# Mutating an antibody Fv against nucleoid-associated protein E2O71_01140

The binder covers a mainly helical surface of the bacterial nucleoid-associated protein E2O71_01140. One long helix runs from an acidic stretch, past small hydrophobic side chains, to a stretch containing arginines and glutamines. Beside it lies a glycine-rich loop.

Target: MSRPPPDLTQMLQQAQELGGKLKRVQDELRHRTARATVGGGMVEVTVNGRMELVSVRINPQAVDPRDVEMLQDLVVAAVNQAMRRAQEMAQQAMQEAIGVPLGDVMGLLGSSG

Starting design: VH: EVQLEESGPELVKPGASVKISCKASGYSSIIPGMNWLRQKPGQGLEWIGWVDGSETKYNEKFKDKATLTADTSSSIVYMHLSSLTSDDNAVYFCTRKFYHKDVTYWGEGTLLTVSS VL: DILMTQTPLSLPVSLGDQASISCRSSQSLLLYNGDNDLEWYLQKPGQSPTLLIYKASNRASGVPDRFSGSGSGTDFTLKISRVEAEDLGVYYCFQDLKFPYTFGAGTKLEVK

Predicted complex (target, then binder):
Amino acid sequence: MSRPPPDLTQMLQQAQELGGKLKRVQDELRHRTARATVGGGMVEVTVNGRMELVSVRINPQAVDPRDVEMLQDLVVAAVNQAMRRAQEMAQQAMQEAIGVPLGDVMGLLGSSG
Amino acid sequence: EVQLEESGPELVKPGASVKISCKASGYSSIIPGMNWLRQKPGQGLEWIGWVDGSETKYNEKFKDKATLTADTSSSIVYMHLSSLTSDDNAVYFCTRKFYHKDVTYWGEGTLLTVSS
Amino acid sequence: DILMTQTPLSLPVSLGDQASISCRSSQSLLLYNGDNDLEWYLQKPGQSPTLLIYKASNRASGVPDRFSGSGSGTDFTLKISRVEAEDLGVYYCFQDLKFPYTFGAGTKLEVK
Repeated sequence: MSRPPPDLTQMLQQAQELGGKLKRVQDELRHRTARATVGGGMVEVTVNGRMELVSVRINPQAVDPRDVEMLQDLVVAAVNQAMRRAQEMAQQAMQEAIGVPLGDVMGLLGSSG
Repeated sequence: EVQLEESGPELVKPGASVKISCKASGYSSIIPGMNWLRQKPGQGLEWIGWVDGSETKYNEKFKDKATLTADTSSSIVYMHLSSLTSDDNAVYFCTRKFYHKDVTYWGEGTLLTVSS
Repeated sequence: DILMTQTPLSLPVSLGDQASISCRSSQSLLLYNGDNDLEWYLQKPGQSPTLLIYKASNRASGVPDRFSGSGSGTDFTLKISRVEAEDLGVYYCFQDLKFPYTFGAGTKLEVK
């Protein structure tokens, strides 16, 4: 009767437990949000922990047809900042759940819808 | 095309303070995020801080030297440098990144000379 | 703080040579979308720095195709396939992922 060495069995079990924890955290992150404002409050963007845009708010004072480029830049800046905050939030949540020193967990979460 | 207009060169005595300005061209009074940088003669670039219409961020190295402010009525950002010594001799740049174009505009630089 | 380490600090070349400059960050610059918040600048004597490369590998407008950037995470490289006289100056890598934003110490590209 042959079975895998204890090291391999423990490695497989730990990998399954890690995968389960990561899935639960990713499901929870759908309901947590991060916000960013730019231009002194002219644009606000909210993103969830799954890197999905939740809302955009634009102060009417930021809307000027003769300077659309400013509005475009404020929106991109706010989205980028909100996404970075959500990435940090997700990274911290994953680190806390799995108890492993923080690596680049964002490679696991990036581009996932 | 966006231009960043910095105030002109400054010659000051040790112990004095100076206020350097940066204005972006455009129709809007909105103050976008603006960075301030320092470059001492013959040395590299250092990030001092960032300011927009309501928020500031500082490099800890400069927290006791520089104060960044914004004047929304004139669309100008300022950097106040205090207790000047010859260690503050440098060119000071303001910059603005346009994230929607992935381009960064630089001011011409403001030469600060602290001398007796 | 994210430490940016450039090597070499001085790079003497003959015109027409290939040049290669390394930049290493103490933390990953990789974003959720696969971009890296890493830029390369060239500063010619007496001038403001000019952007060469953004997001680690994209050439800025007007930058000749002899300039190329590569790398991801913590290791980045700028290459110049055939150095011309106008390419001489100091090259800086820069991260704007996290405050405080930080520059490498610079690499002086100069003629042997």

All structures and outcomes here are computed, and none has been tested experimentally. H: and L: mark the binder's heavy and light chains, and residues without a prefix belong to the target. Numbering is sequential along each chain and follows no antibody scheme.

In the starting design, which is the first running best, CDR-H1 and CDR-H2 sit by the loop at Gly39. CDR-H3 lies along the helix from Glu69 to Ala77, and CDR-L1 meets it around Arg84.

## Trial 1: H:p.Tyr99Asn/L:p.Tyr32Thr/L:p.Asp96Tyr

With these three mutations, predicted binding is weaker than for the running best. H:Asn99 keeps the tyrosine's backbone hydrogen bond to Asp73 and its packing on Val76 and Ala77. L:Thr32 retains Met51 and adds a hydrogen bond to Gln87, but loses the tyrosine's contact with Met83 and Met106. L:96 only grazes Arg84 in either form, and H:Phe98 comes off Asp73. Removing an aromatic ring from the methionines is a plausible cost, though it is not tested alone.

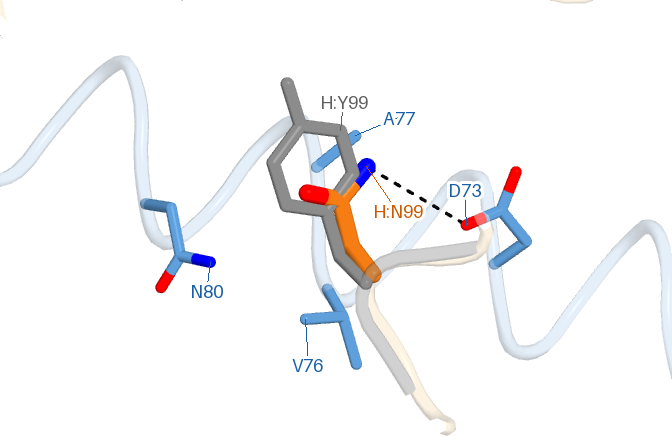
H:p.Tyr99Asn with Asp73, Val76, Ala77 and Asn80, showing the old side chain in gray, the new one in orange and target residues in blue. The close-ups each come from a single predicted structure, whose polar contacts are dashed; the description keeps to bonds found in a majority of the models.

## Trial 2: L:p.Leu97His

L:p.Leu97His scores level with the running best and is not kept. Leucine and histidine both make only marginal contact with Arg84, so this CDR-L3 side chain probably contributes little. The hydrogen bond from H:Asp52 to the Gly39 backbone disappears without evident cost.

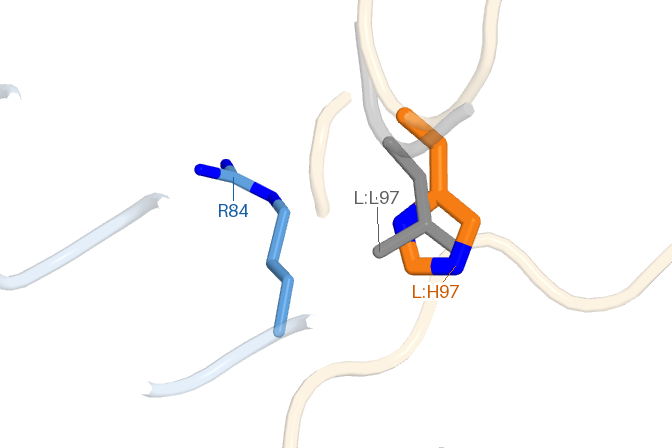
L:p.Leu97His beside Arg84.

## Trial 3: H:p.Ile31Leu/H:p.His100Thr/L:p.Leu31Asp

This combination is expected to be a weaker binder. The Fv adopts a different pose. H:His100 had rested on Glu69, Gln72, Asp73 and Val76, whereas H:Thr100 makes a backbone hydrogen bond to Arg57. L:Asp31 loses the leucine's packing on Arg84, and H:Leu31 loses the isoleucine's faint contact with Gly39. Shortening H:100 and putting a charge at L:31 may loosen the hold on both ends of the helix.

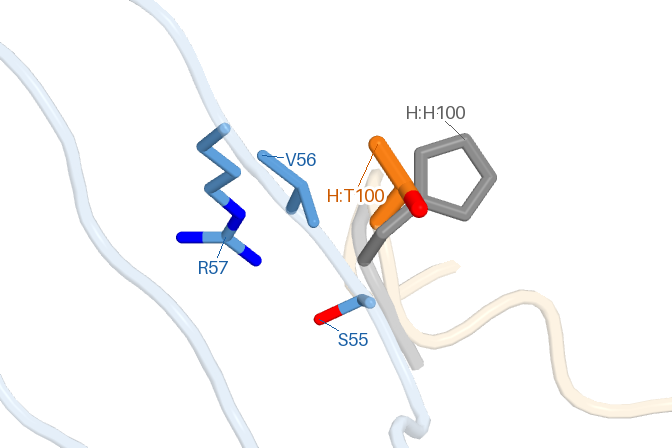
H:p.His100Thr near Ser55, Val56 and Arg57, with the old binder laid onto the new pose.

## Trial 4: H:p.Lys97Arg/L:p.Asn33Gln

Predicted affinity decreases with this pair. H:97 hardly reaches Asp73 as lysine or arginine, and L:33 has no stable target contact in either form. Nearby, H:His100 gains a hydrogen bond to Gln72 but stops packing on Glu69 and Val76. The mutated residues' own contacts do not explain the result.

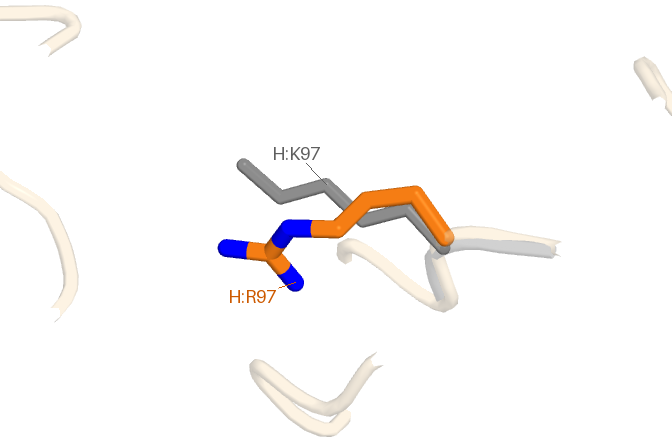
H:p.Lys97Arg, with no target residue close enough to be drawn.

## Trial 5: H:p.Ile30Val/H:p.Asp52Val/L:p.Leu97Arg

The variant scores far below the running best. The model cannot place it reliably, so only the old contacts are informative. H:Ile30 sits among Gly39, Met42, Ala62, Met70 and Leu74, a largely hydrophobic patch that valine may fill less well. H:Val52 cannot make the aspartate's side-chain hydrogen bond to Gly39, and L:Arg97 could bring a like charge toward Arg84. Any of these might contribute.

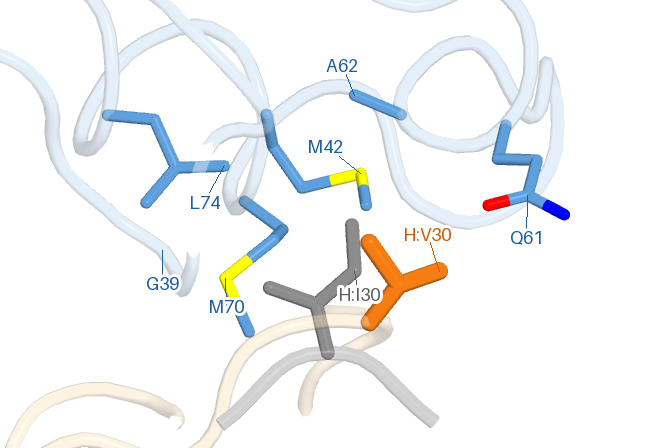
H:p.Ile30Val among Gly39, Met42, Ala62, Met70 and Leu74, with the variant laid onto the earlier pose.

## Trial 6: L:p.Leu31Phe

L:p.Leu31Phe leaves predicted affinity about the same. The leucine packs on Arg84, and the larger ring extends that contact to Asn80 and Met83. L:Asp96 also gains a backbone hydrogen bond to Arg84, and L:Lys98 settles against Glu88. The added contacts bring no clear benefit, and the starting design remains the running best.

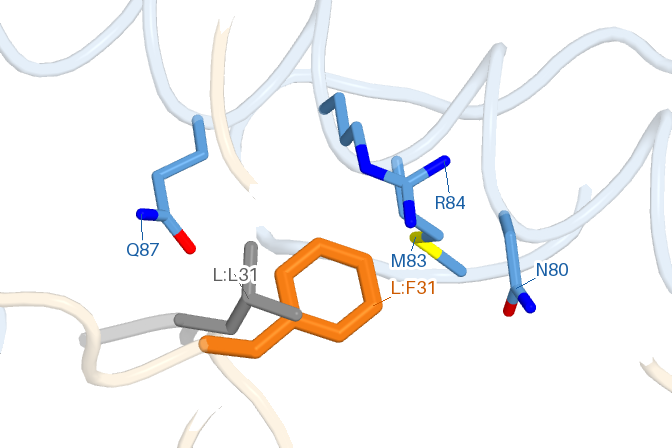
L:p.Leu31Phe with Asn80, Met83, Arg84 and Gln87.

## Trial 7: H:p.Ser54Asn/H:p.Arg96Ala

Together, these mutations are expected to hurt. H:Asn54 keeps the serine's contact with Gly40 and adds a hydrogen bond to Thr37, while H:Asp52 gains a backbone hydrogen bond with Gly40. However, H:Ala96 loses the arginine's salt bridge to Asp73 and its packing on Met70, and H:His100 slips off Gln72 and Val76. The losses along the acidic stretch seem to outweigh the gains at the loop.

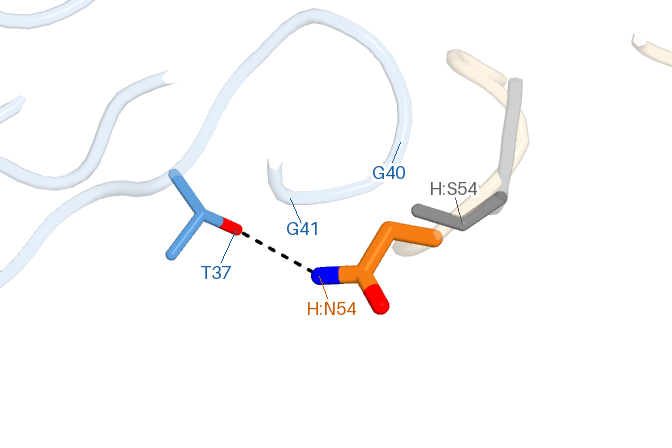
H:p.Ser54Asn with Thr37, Gly40 and Gly41.

## Trial 8: H:p.Gly53Leu/H:p.Tyr99Arg

Predicted binding is much weaker for this pair. No dependable pose emerges. H:Gly53 lies at the edge of Gly39 and Gly40, where a leucine may crowd the loop or strain CDR-H2. H:Arg99 replaces the ring resting on Val76 and Ala77 with a positive side chain that Arg84, further along the helix, could repel. Both explanations are tentative.

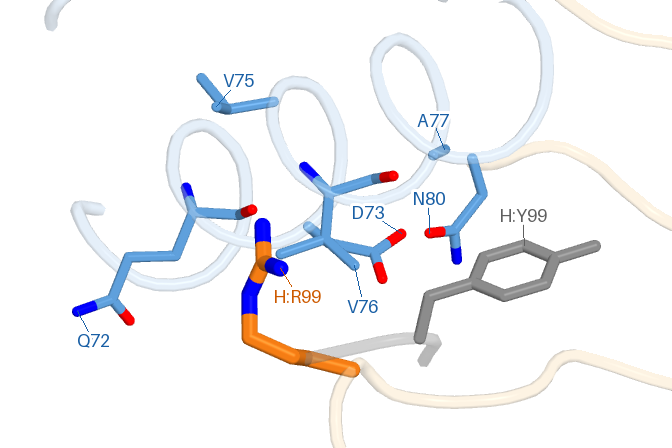
H:p.Tyr99Arg near Asp73, Val76, Ala77 and Asn80, with the variant laid onto the earlier pose.

## Trial 9: H:p.Asp52Tyr/H:p.Lys97Arg/L:p.Ser28Lys

These mutations give what is expected to be a far weaker binder. Its placement on the target is uncertain. H:Lys97 and L:Ser28 had only slight contact with Asp73 and Asp104, respectively, while H:Asp52 bonded to the Gly39 backbone. Trial 2 lost that bond harmlessly, so if H:52 is responsible, the trouble may be the fit of tyrosine, like valine before it, against the loop. H:p.Lys97Arg also appeared in the lower-scoring trial 4 and cannot be cleared.

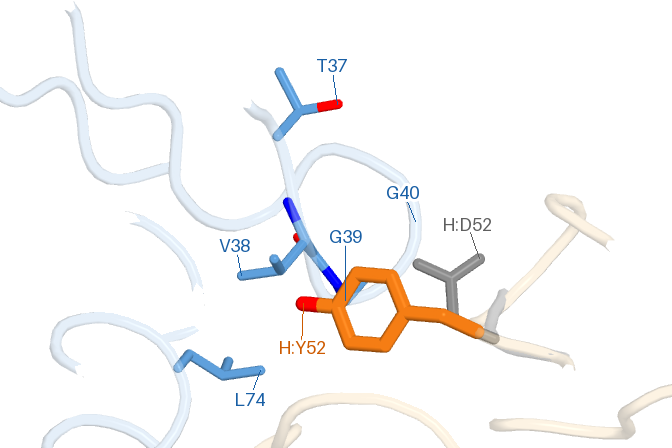
H:p.Asp52Tyr near Val38, Gly39, Gly40 and Leu74, with the variant laid onto the earlier pose.

## Trial 10: H:p.Glu55Asp/L:p.Lys98Arg

Predicted affinity increases, and this pair is carried forward in a new running best. L:Lys98 only skimmed Glu88, but L:Arg98 packs against it and hydrogen-bonds to Gln91, plausibly helped by its longer reach and broad guanidinium group. H:55 remains at the fringe of Arg85. Elsewhere, H:Asp52 gains Val38 and H:Ser54 leaves Gly40, while H:His100 trades packing on Glu69 and Val76 for a hydrogen bond to Gln72. The contacts point toward the arginine, but neither mutation is isolated.

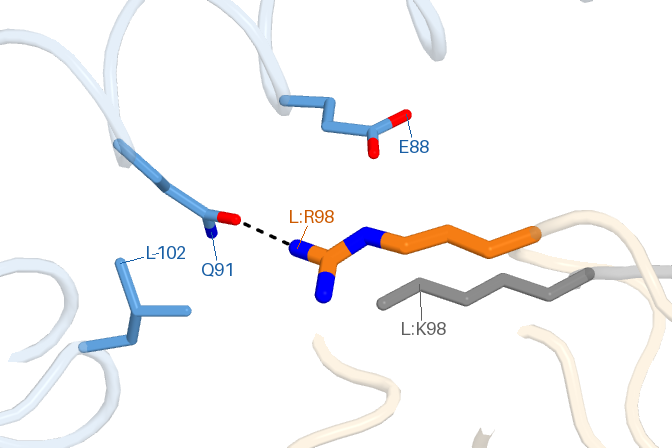
L:p.Lys98Arg with Glu88, Gln91 and Leu102.

## Trial 11: H:p.Ile31Leu/H:p.Tyr99Glu/H:p.His100Arg

This set scores above the running best and replaces it. H:Glu99 gives up the tyrosine's contacts with Asp73, Val76 and Ala77, instead forming a salt bridge with Arg84 and packing and hydrogen-bonding with Asn80. Where histidine touched Gln72 and Asp73, H:Arg100 forms salt bridges with Glu69 and Asp73 and also covers Val76. H:31 stays peripheral.

Around them, H:Tyr27 gains contacts with Met70 and Asp73, and H:Pro32 meets Leu74. H:Arg96 loses its Asp73 salt bridge, and H:Phe98 leaves Glu69. The likely advantage is that adjacent CDR-H3 residues now complement oppositely charged parts of the helix, although their separate shares are unknown.

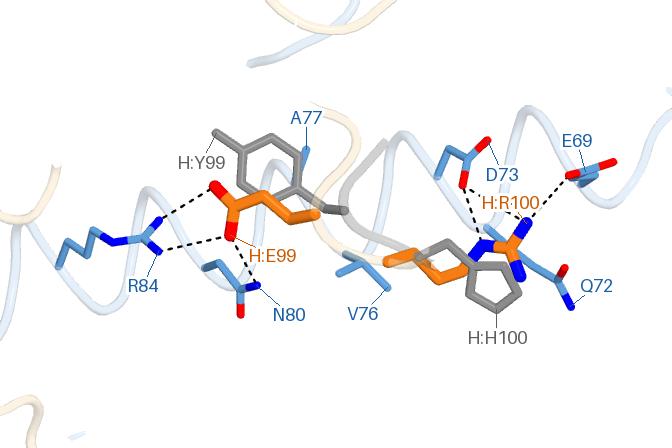
H:p.Tyr99Glu/H:p.His100Arg with Glu69, Asp73, Val76, Asn80 and Arg84.

## Trial 12: L:p.Leu31Phe

In this background, L:p.Leu31Phe makes predicted binding stronger, and it joins the running best. The leucine now only brushes Arg84 and Gln87, while phenylalanine packs on Asn80, Met83 and Arg84. L:Asp96 again gains its backbone hydrogen bond to Arg84, though H:Pro32 and H:Glu99 lose their packing on Leu74 and Asn80, respectively. The same mutation was neutral in trial 6, perhaps because leucine was then better seated and left less to gain.

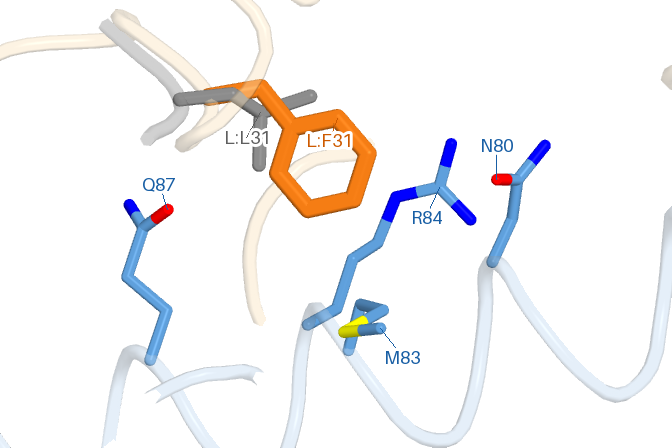
L:p.Leu31Phe against Asn80, Met83, Arg84 and Gln87.

## Trial 13: H:p.Ser28Asp/H:p.Phe98Asn/H:p.Glu99Tyr

The triple mutant scores below the running best. H:Asp28 loses the serine's contact with Met70, and H:Asn98 swaps packing on Asp73 for a hydrogen bond. H:Tyr99 rests on Val76, Ala77 and Asn80 but gives up the Asn80 hydrogen bond and the Arg84 salt bridge. H:Arg100 and H:Lys101 also lose packing on the acidic stretch. This fits a preference for glutamate at H:99, without isolating it.

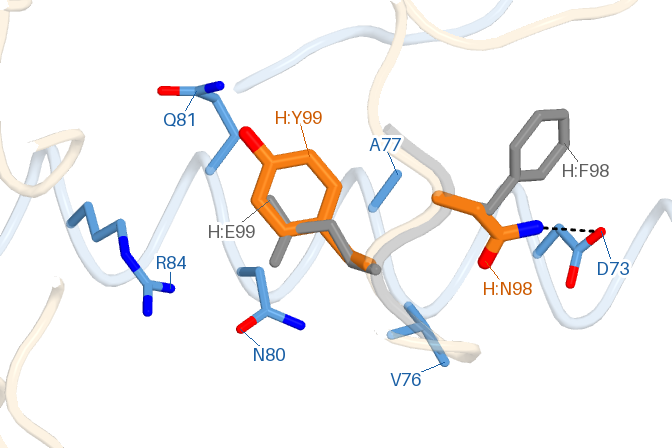
H:p.Phe98Asn/H:p.Glu99Tyr with Asp73, Val76, Ala77, Asn80 and Arg84.

## Trial 14: H:p.Glu99Tyr/H:p.Arg100Thr

Predicted affinity decreases sharply with this pair. The model finds no trustworthy arrangement of the complex. Neither new side chain can form the salt bridges that H:Glu99 made with Arg84 and H:Arg100 with Glu69 and Asp73. Since the starting design holds a pose with tyrosine and histidine here, threonine may also be too short to lie across the helix, as trial 3 suggested.

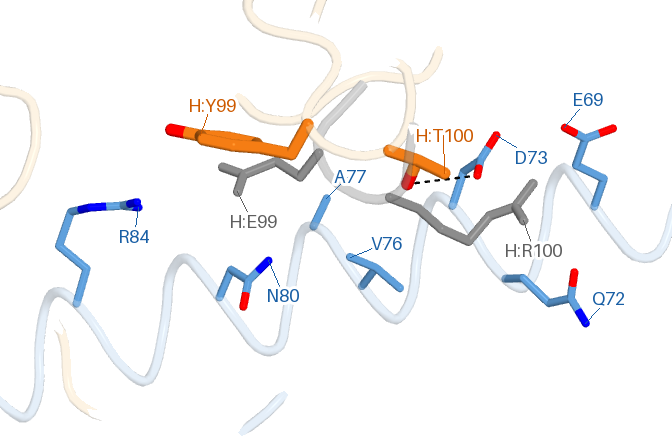
H:p.Glu99Tyr/H:p.Arg100Thr near Glu69, Asp73, Val76, Asn80 and Arg84, with the variant laid onto the earlier pose.

## The resulting design

The overall best comes from trial 12 and carries H:p.Ile31Leu/H:p.Glu55Asp/H:p.Tyr99Glu/H:p.His100Arg/L:p.Leu31Phe/L:p.Lys98Arg. It scores far above the starting design, with a confidently modelled interface.

Final design: VH: EVQLEESGPELVKPGASVKISCKASGYSSILPGMNWLRQKPGQGLEWIGWVDGSDTKYNEKFKDKATLTADTSSSIVYMHLSSLTSDDNAVYFCTRKFERKDVTYWGEGTLLTVSS VL: DILMTQTPLSLPVSLGDQASISCRSSQSLLFYNGDNDLEWYLQKPGQSPTLLIYKASNRASGVPDRFSGSGSGTDFTLKISRVEAEDLGVYYCFQDLRFPYTFGAGTKLEVK

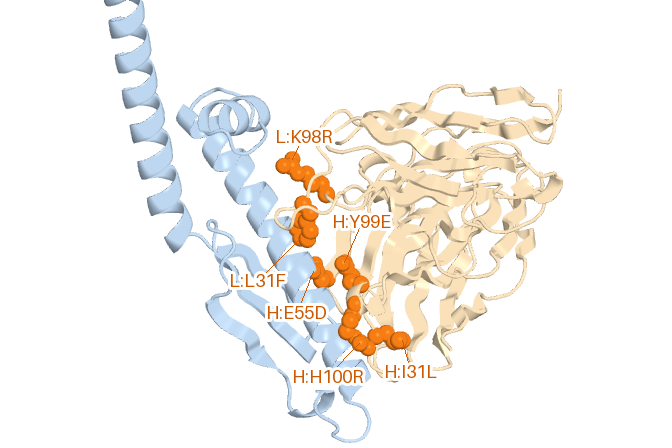
The whole final complex, with the target in pale blue, the binder in pale orange and side chains that differ from the start as orange spheres.

## What this target wants from a binder

The predictions favor matching charge along the helix. Glu69 and Asp73 take long basic side chains at H:100 and H:101. Arg84 takes acidic ones at H:99 and L:37, and H:Asp55 pairs with Arg85 in the final model. Further along, arginine at L:98 reaches Glu88 and Gln91.

They also favor hydrophobic packing on either side of CDR-H3. H:Ile30 sits among Met42, Met70 and Leu74, with H:Tyr27 alongside. Aromatic rings at L:31 and L:32 cover the surface around Met83, though phenylalanine at L:31 helps only after the other mutations are in place. At the glycine-rich loop, the favored designs keep the compact H:Asp52 and H:Gly53.

The changes to avoid all come from combined mutations, so each is provisional. They include threonine at H:100, alanine at H:96, arginine at H:97 or H:99, loss of the L:32 ring, and hydrophobic or bulky replacements at H:52 and H:53.